# Mutations in a minibinder against a Lichtheimia GSKIP domain-containing protein

Target, a GSKIP domain-containing protein from Lichtheimia: MRKCSLDEELDAATREYDYGIVPGSCTVFVRDTANNVGRLDLTLLEDVLVVIDLTDQGYMVTSCSALSNAGLALATASKAQSHLNKPFETLESLLMAISPLFCQRFQEVLLSKLLQDPNTNKNSEEDVHQWVQPS

Starting minibinder: SEKKKLVEFVIELFKEAKSEKELQKLRRKNIELFESEDYKLPMDVYVAFRKYFRGVISLEELIKKLKKLIKKAN

Structure prediction before any mutation:
């Protein structure tokens, strides 16, 4: 399931998904290498704090808490609650399952990267309201 | 008790934070405190402060939660 060391995976997680969560919010909380268990928390753009365990089974939400009374925060917290202890192979897939705003940001980043690829731009003429680097 | 002292220390540490950003910095500087056997209890303190800074709970509600956590730590 996990393809790199616990420490490497946790370190990558603290930075890789800032585009789709509250920036800088992902914090490693437990690094138990003896039992091969990591724990982190992060704040979803929907203003929901989630606690995530990383084990040999993958990534699992073990706790969540809405940090505001906004309807989107409450709905997203409820969605995260319905996925408690469900293992995901990647943090990315976990975030896509619980956070609609993460999905939106992921798609925006993916589109941005595709528009920066000269081969993709060269071969693409579809009707795209796109982001092209100004210059 | 050891748990009570840990909770009191975390509360005193977090009182210096004037914003959620400062609270997060203090938590990161003291991450070993949160990786102890009592990490669940300090996390509950951290969450309570975050809710207070976001206006979800009042100062009075924050104080009540912190007093409960100290009592529970006994």
């Amino acid at each position: 399931m996990r393809k790199c060391s616990l420490d490497e995976e946790l370190d990558a997680a603290t930075r890789e998904y800032d585009y789709g969560i509250v920036p800088g919010s992902c914090t490693v909380f437990v690094r138990d290498t003896a039992n091969n268990v990591g724990r982190l928390d992060l704040t979803l753009l929907e203003d929901v704090l989630v606690v995530i365990d990383l084990t040999d089974q993958g990534y699992m939400v073990t706790s969540c808490s809405a940090l505001s009374n906004a309807g989107l925060a409450l709905a997203t917290a409820s969605k995260a609650q319905s996925h408690l202890n469900k293992p995901f192979e990647t943090l990315e897939s976990l975030l896509m399952a619980i956070s609609p705003l993460f999905c939106q940001r992921f798609q925006e980043v993916l589109l941005s990267k595709l528009l920066q690829d000269p081969n993709t731009n060269k071969n693409s003429e579809e009707d795209v309201h796109q982001w092209v680097q100004p210059s | 008790s050891e748990k009570k002292k840990l909770v009191e220390f975390v509360i005193e540490l977090f009182k210096e934070a004037k914003s959620e950003k400062e609270l997060q910095k203090l938590r990161r500087k003291n991450i070993e405190l949160f990786e102890s056997e009592d990490y669940k209890l300090p996390m509950d303190v951290y969450v309570a402060f975050r809710k207070y800074f976001r206006g979800v709970i009042s100062l009075e509600e924050l104080i009540k939660k912190l007093k409960k956590l100290i009592k529970k730590a006994n």

All structures and binding outcomes here are computed, and none has been measured.

## Ser36→Gly and Met43→Ile

Binder Ser36 lies in a loop with no stable target contact, and Met43, in helix 3, rests against target Phe29. With the starting design as the baseline, the pair raises predicted affinity. Gly36 also makes no steady contact, while Ile43 lightly touches target Phe29, Asp41, Leu49 and Val51. A branched side chain may suit this largely nonpolar patch, or glycine may ease the loop's turn. Both mutations pass into the parent, the best design so far, against which each new mutant is compared.

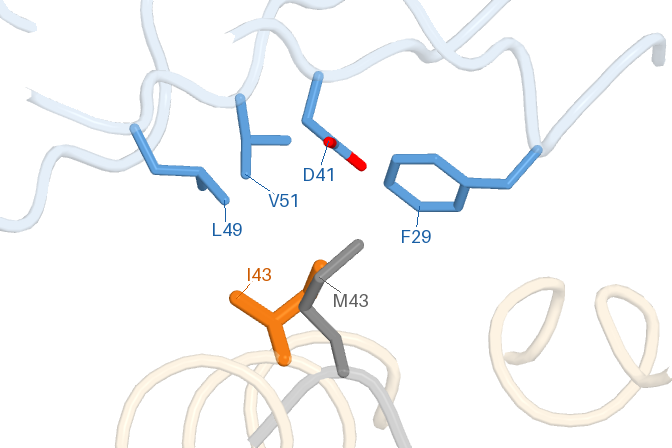
Met43→Ile beside target Phe29, Asp41, Leu49 and Val51, with the old side chain gray, the new one orange and target residues blue. These views use one predicted model apiece and draw its polar contacts as dashes; the discussion ignores those that don't recur across predictions.

## Lys4→Leu and Ile43→Met

Binder Lys4, in helix 1, has no steady target contact, and Ile43 grazes target Phe29, Asp41, Leu49 and Val51. This mutant looks like a much worse binder than the parent in the prediction. No reliable bound arrangement emerges. Since the starting design docks with Met43, methionine alone is an incomplete explanation, and Leu4 may contribute. Neither mutation is kept.

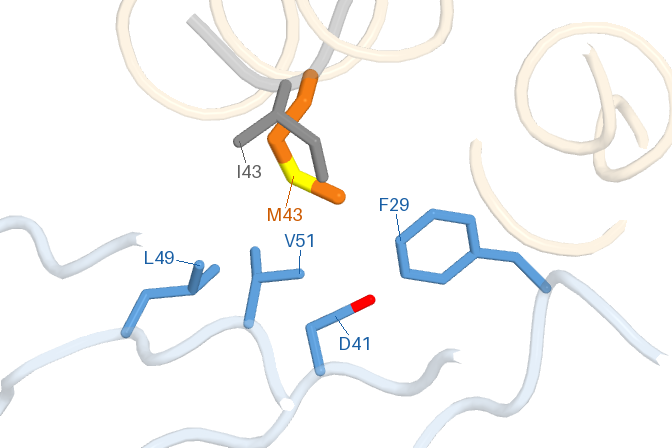
Ile43→Met with target Phe29, Asp41, Leu49 and Val51.

## Gln24→Met

Binder Gln24, in helix 2, brushes the target loop at Gly24 and Ser25. According to the prediction, the mutant binds better than the parent. Met24 makes no stable contact, so the contacts leave the gain unexplained. The mutation is carried forward.

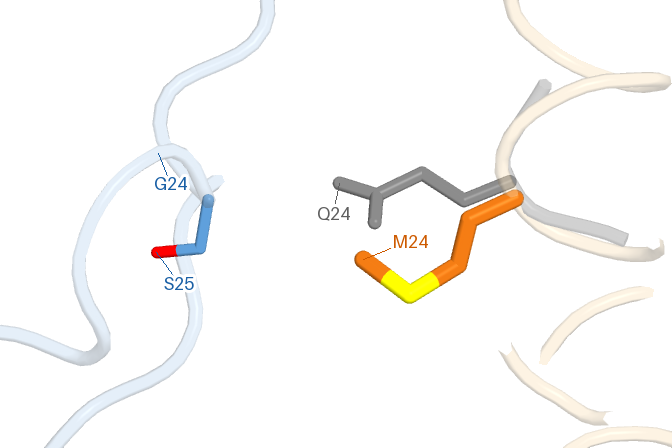
Gln24→Met near target Gly24 and Ser25.

## Lys40→Gln

Binder Lys40, in helix 3, hydrogen-bonds to the backbone of target Thr62. With Lys40→Gln, the binder is expected to grip the target better. Gln40 bonds to target Ser63 instead, while binder Ile43 settles against target Phe29 and binder Val47 against target Leu49. A shorter, neutral amide may pair well with this polar strand and let the helix sit more snugly. The mutant becomes the parent.

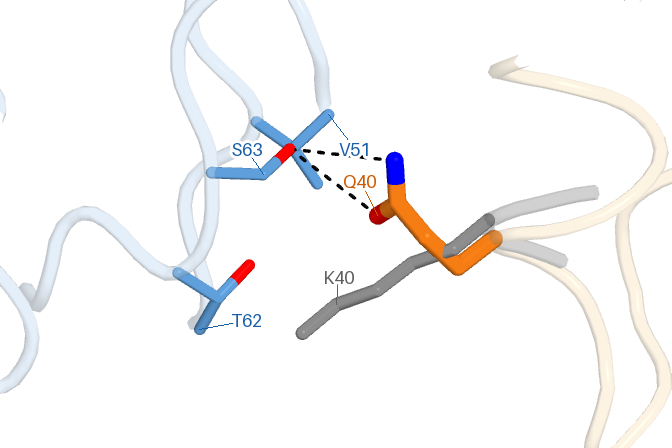
Lys40→Gln with target Val51, Thr62 and Ser63.

## Arg27→Ile and Phe34→Leu

In helix 2, binder Arg27 forms a salt bridge with target Asp41, and Phe34 lies against target Phe29. As far as predicted binding goes, the pair is strongly detrimental. The model cannot place the mutant with confidence. Isoleucine cannot pair with a carboxylate and leucine lacks an aromatic ring, so either loss could matter. The parent stands.

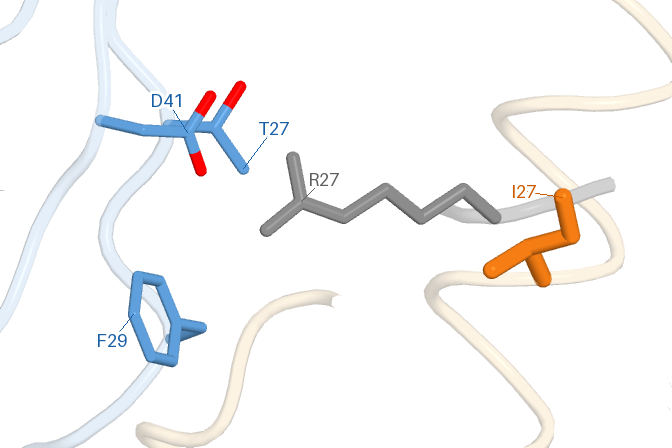
Arg27→Ile, overlaid on the parent's pose, with target Thr27, Phe29 and Asp41.

## Arg27→Met, Ile31→Leu and Tyr39→Gln

Binder Arg27 pairs with target Asp41, Ile31 in helix 2 contacts target Phe29, and Tyr39 in helix 3 lies against target Phe29 and Arg39. Relative to the parent, these mutations sharply lower predicted affinity. No dependable complex results. A charge pair and two neighbors of Phe29 change at once, so the cause cannot be assigned here. All three are discarded.

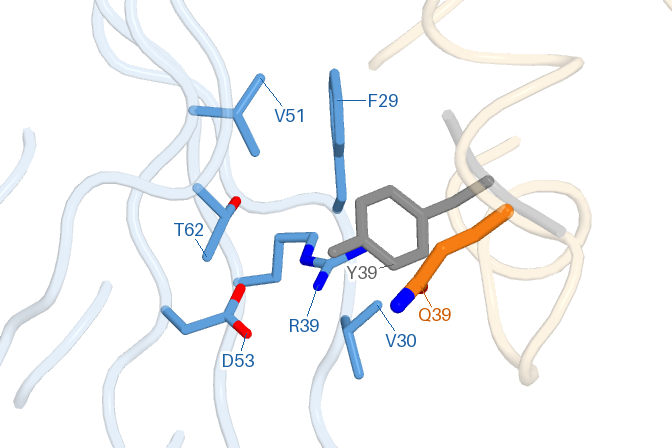
Tyr39→Gln with target Phe29, Val30, Arg39, Val51, Asp53 and Thr62.

## Ile31→Tyr and Arg50→Trp

Binder Ile31 contacts target Phe29, while Arg50, in helix 3, hydrogen-bonds to target Thr43 and leans on target Leu67. The modelled mutant looks like a far worse binder than the parent. Its position on the target is uncertain. Either bulky ring might crowd the interface, and tryptophan is unlikely to reproduce the long polar reach of arginine. Both mutations are dropped.

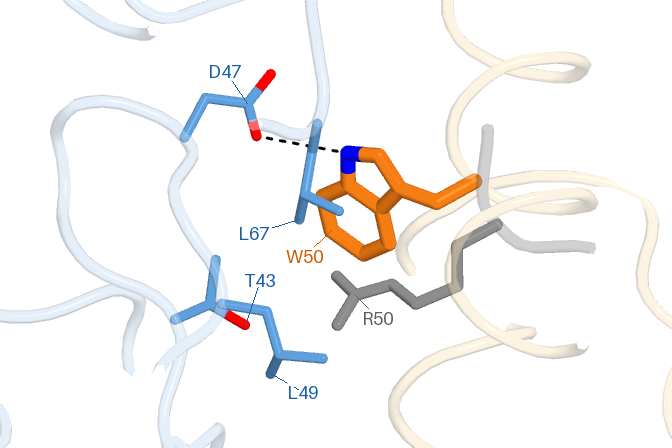
Arg50→Trp with target Thr43, Asp47, Leu49 and Leu67.

## Arg27→Ala, Glu35→Ala and Arg54→Lys

Binder Arg27 pairs with target Asp41, and Glu35, in helix 2, skims target Phe29 and Val30. Arg54, in helix 3, forms a salt bridge with target Asp47 and contacts target Leu67. The triple mutant is predicted to bind much worse than the parent.

Ala27 has no steady contact, the backbones of binder Ala35 and Gly36 bond to target Arg39, and Lys54 preserves both arginine contacts. Packing also shifts, with binder Tyr39 leaving target Phe29 for Val51. The missing Asp41 salt bridge is a plausible cause, though this mutant does not isolate it. The parent is unchanged.

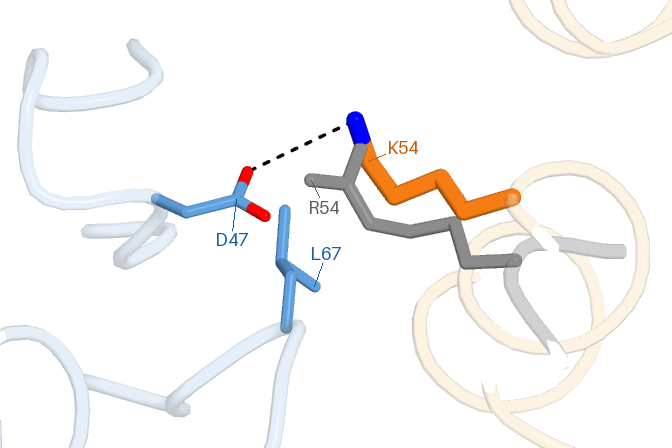
Arg54→Lys with target Asp47 and Leu67.

## Tyr46→Asp and Arg54→Lys

Binder Tyr46, in helix 3, covers target Leu49, and Arg54 engages target Asp47 and Leu67. With these mutations, the binder's predicted grip is far weaker. Lys54 again keeps both contacts, but Asp46 brings a negative charge close to target Asp41. Binder Tyr39 also loses target Phe29, and binder Val47 loses target Leu49. Repulsion and lost nonpolar cover make Asp46 the likelier cause, although it is not tested alone. Neither mutation is retained.

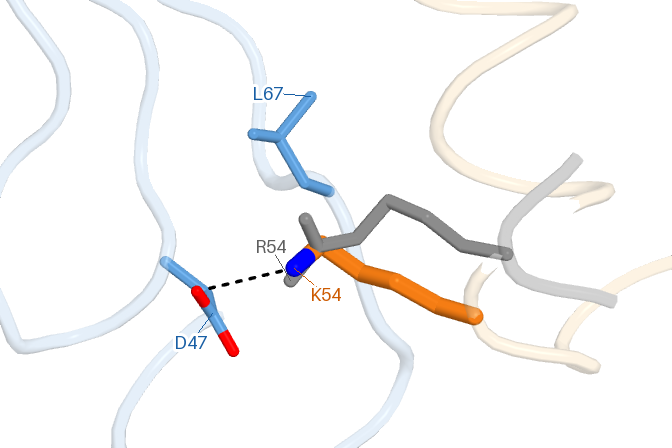
Arg54→Lys beside target Asp47 and Leu67.

## Ile31→Ala

Binder Ile31 sits against target Phe29. For predicted binding, Ile31→Ala is about neutral. Ala31 still reaches Phe29. Binder Ile43 loses that ring, while binder Met24 gains target Ser25 and binder Tyr39 gains target Val51. The helix apparently lies close enough for a methyl group to serve, with small shifts perhaps offsetting the lost bulk. The parent keeps Ile31.

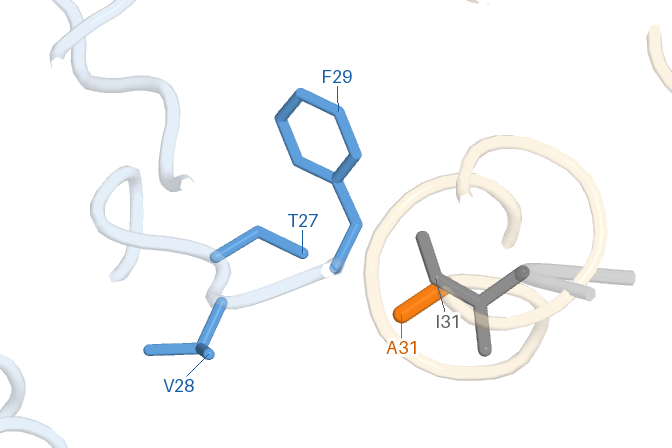
Ile31→Ala with target Thr27, Val28 and Phe29.

## Arg27→Ser

Binder Arg27 supplies the salt bridge to target Asp41. Against the parent baseline, Arg27→Ser greatly lowers computed affinity. Ser27 only grazes target Phe29, and binder Val47 loses target Leu49, though binder Arg28 gains a hydrogen bond to target Thr27. This single mutation shows that position 27 matters, probably because serine has neither the length nor the charge to engage Asp41. Arg27 stays.

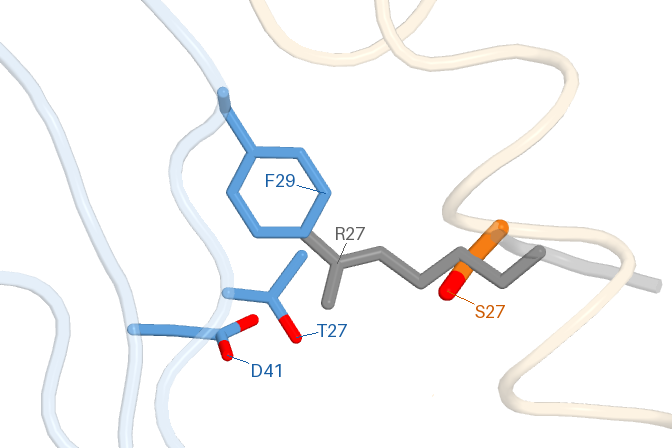
Arg27→Ser with target Thr27, Phe29 and Asp41.

## Ile31→Met, Arg50→Glu and Val56→Ala

Binder Ile31 contacts target Phe29, Arg50 engages target Thr43 and Leu67, and Val56, in the loop after helix 3, touches target Ser68. In the model, this mutant looks like a much poorer binder than the parent. No trustworthy docking is found. Reversing a charge near target Asp47 could be unfavorable, but the other two mutations may share responsibility. None is carried forward.

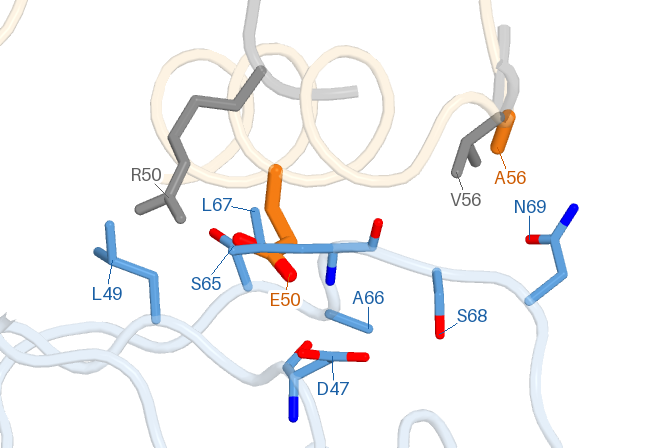
Arg50→Glu and Val56→Ala, overlaid on the parent's pose, with target Asp47, Leu49 and Ser65 through Asn69.

## Ile31→Val, Ile43→Leu and Val47→Thr

Binder Ile31 contacts target Phe29, Ile43 contacts target Phe29 and Val51, and Val47, in helix 3, contacts target Leu49 and Ser65. According to the prediction, the mutant binds worse than the parent. Val31 retains Phe29, but Leu43 only skims target Asp41, Leu49 and Val51, and Thr47 shifts to target Leu67. Since alanine is tolerated at 31, looser packing at 43 or the added hydroxyl at 47 seems the likelier cause. The parent remains.

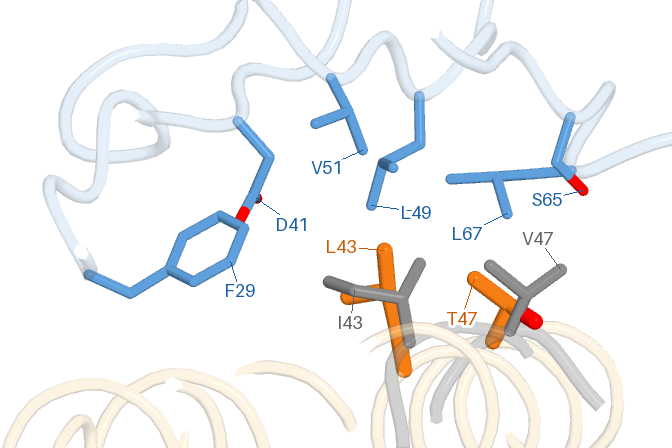
Ile43→Leu and Val47→Thr with target Phe29, Asp41, Leu49, Val51, Ser65 and Leu67.

## Arg27→Met

Binder Arg27 is paired with target Asp41. With Arg27→Met, the binder is expected to hold the target far less well. Met27 lies against target Thr27 and Phe29, but the salt bridge is gone, binder Tyr39 loses target Phe29, and binder Val47 loses target Leu49. Together with the serine mutant, this suggests that the position needs positive charge, for which length and nonpolar packing do not compensate. The mutation is not kept.

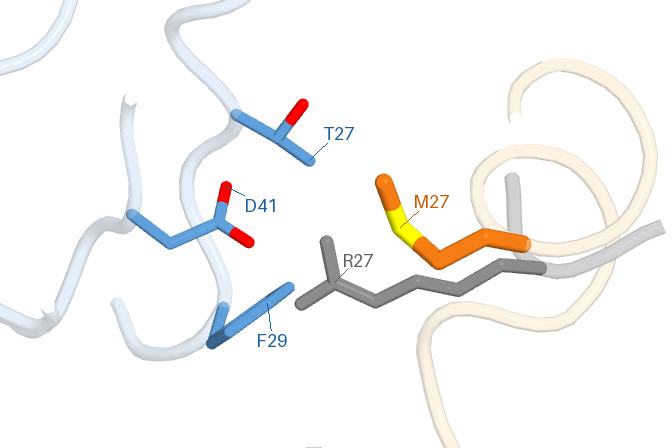
Arg27→Met with target Thr27, Phe29 and Asp41.

## Tyr39→Gln

Binder Tyr39 rests against target Phe29 and Arg39. As far as modelled binding goes, Tyr39→Gln is highly detrimental. Gln39 makes no lasting target contact. The tyrosine ring probably provides a broad surface for both an aromatic and an arginine neighbor, which a flexible amide cannot match. Tyr39 is retained.

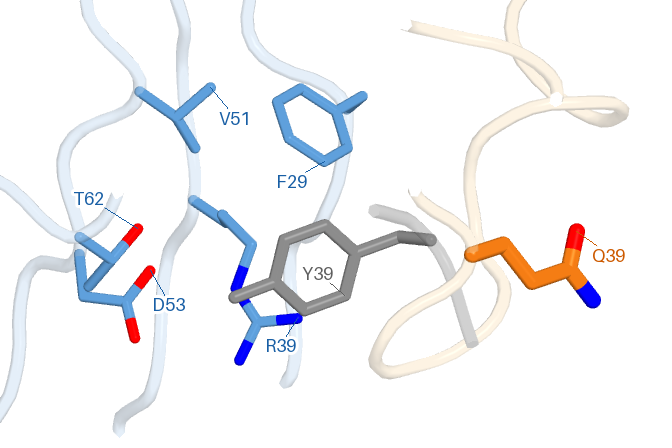
Tyr39→Gln with target Phe29, Arg39, Val51, Asp53 and Thr62.

## Arg28→Lys, Lys51→Arg and Arg54→Lys

Binder Arg28, in helix 2, hydrogen-bonds to the backbone of target Gly24. Lys51, in helix 3, grazes target Ala66 and Leu67, and Arg54 engages target Asp47 and Leu67. With the parent as the baseline, the three mutations raise predicted affinity.

Lys28 keeps the Gly24 bond and adds contact with target Thr27, while Lys54 keeps the salt bridge and Leu67. Arg51 lies along Leu67 and hydrogen-bonds to target Asn69 and the Ala66 backbone. Binder Ile43 loses target Phe29, and binder Val47 loses target Leu49. Arginine's multiple hydrogen-bond donors may suit this target loop, but no mutant separates its effect from the others. All three are adopted.

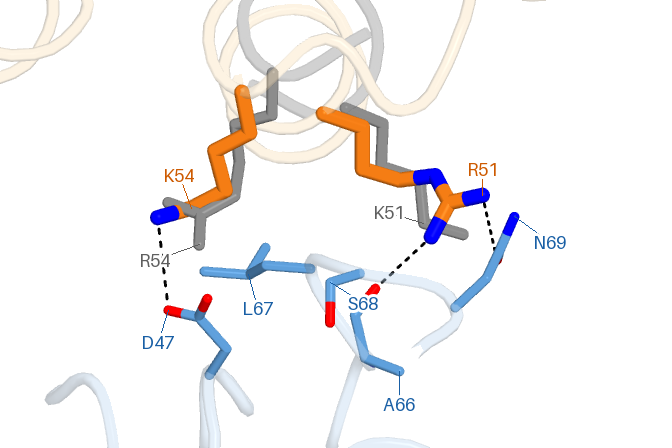
Arg54→Lys and Lys51→Arg with target Asp47, Ala66, Leu67, Ser68 and Asn69.

## The resulting design

This last mutant is the best overall, with a confidently modelled interface and far better predicted binding than the start. It carries Gln24→Met, Arg28→Lys, Ser36→Gly, Lys40→Gln, Met43→Ile, Lys51→Arg and Arg54→Lys.

Final sequence: SEKKKLVEFVIELFKEAKSEKELMKLRKKNIELFEGEDYQLPIDVYVAFRRYFKGVISLEELIKKLKKLIKKAN

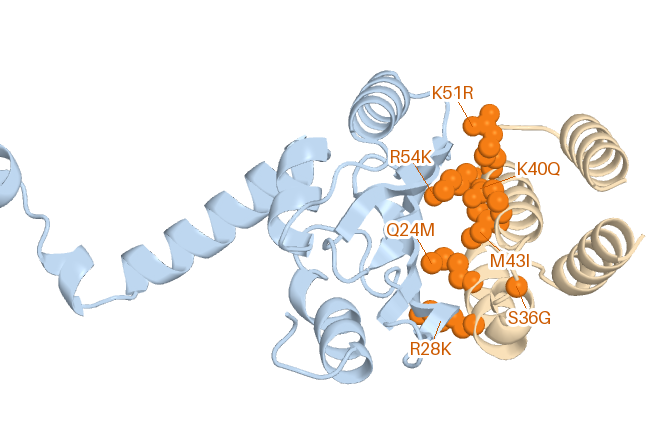
The final complex, with the target pale blue, the binder pale orange and side chains that differ from the start as orange spheres.

## What the predictions favor

The clearest preferences, each supported by single mutations, are arginine at binder position 27, facing target Asp41, and an aromatic ring at binder position 39, against target Phe29 and Arg39. Glutamine is favored over lysine at binder position 40, near target Ser63. Methionine is favored over glutamine at 24, for unclear reasons.

The best design covers target Phe29, Leu49, Val51 and Leu67 with binder Ile31, Phe34, Ile43, Tyr46 and Val47. Position 31 tolerates alanine, while the others are changed only in combination. Binder Lys28, Arg50, Arg51 and Lys54 provide long, basic side chains that reach target Gly24, Thr43, the Ala66–Asn69 stretch and Asp47, respectively.

The predictions argue most firmly against removing the charge at binder position 27 or the ring at 39. More tentatively, they disfavor acidic residues at 46 or 50, bulky rings at 31 or 50, and looser or more polar packing at 43 and 47.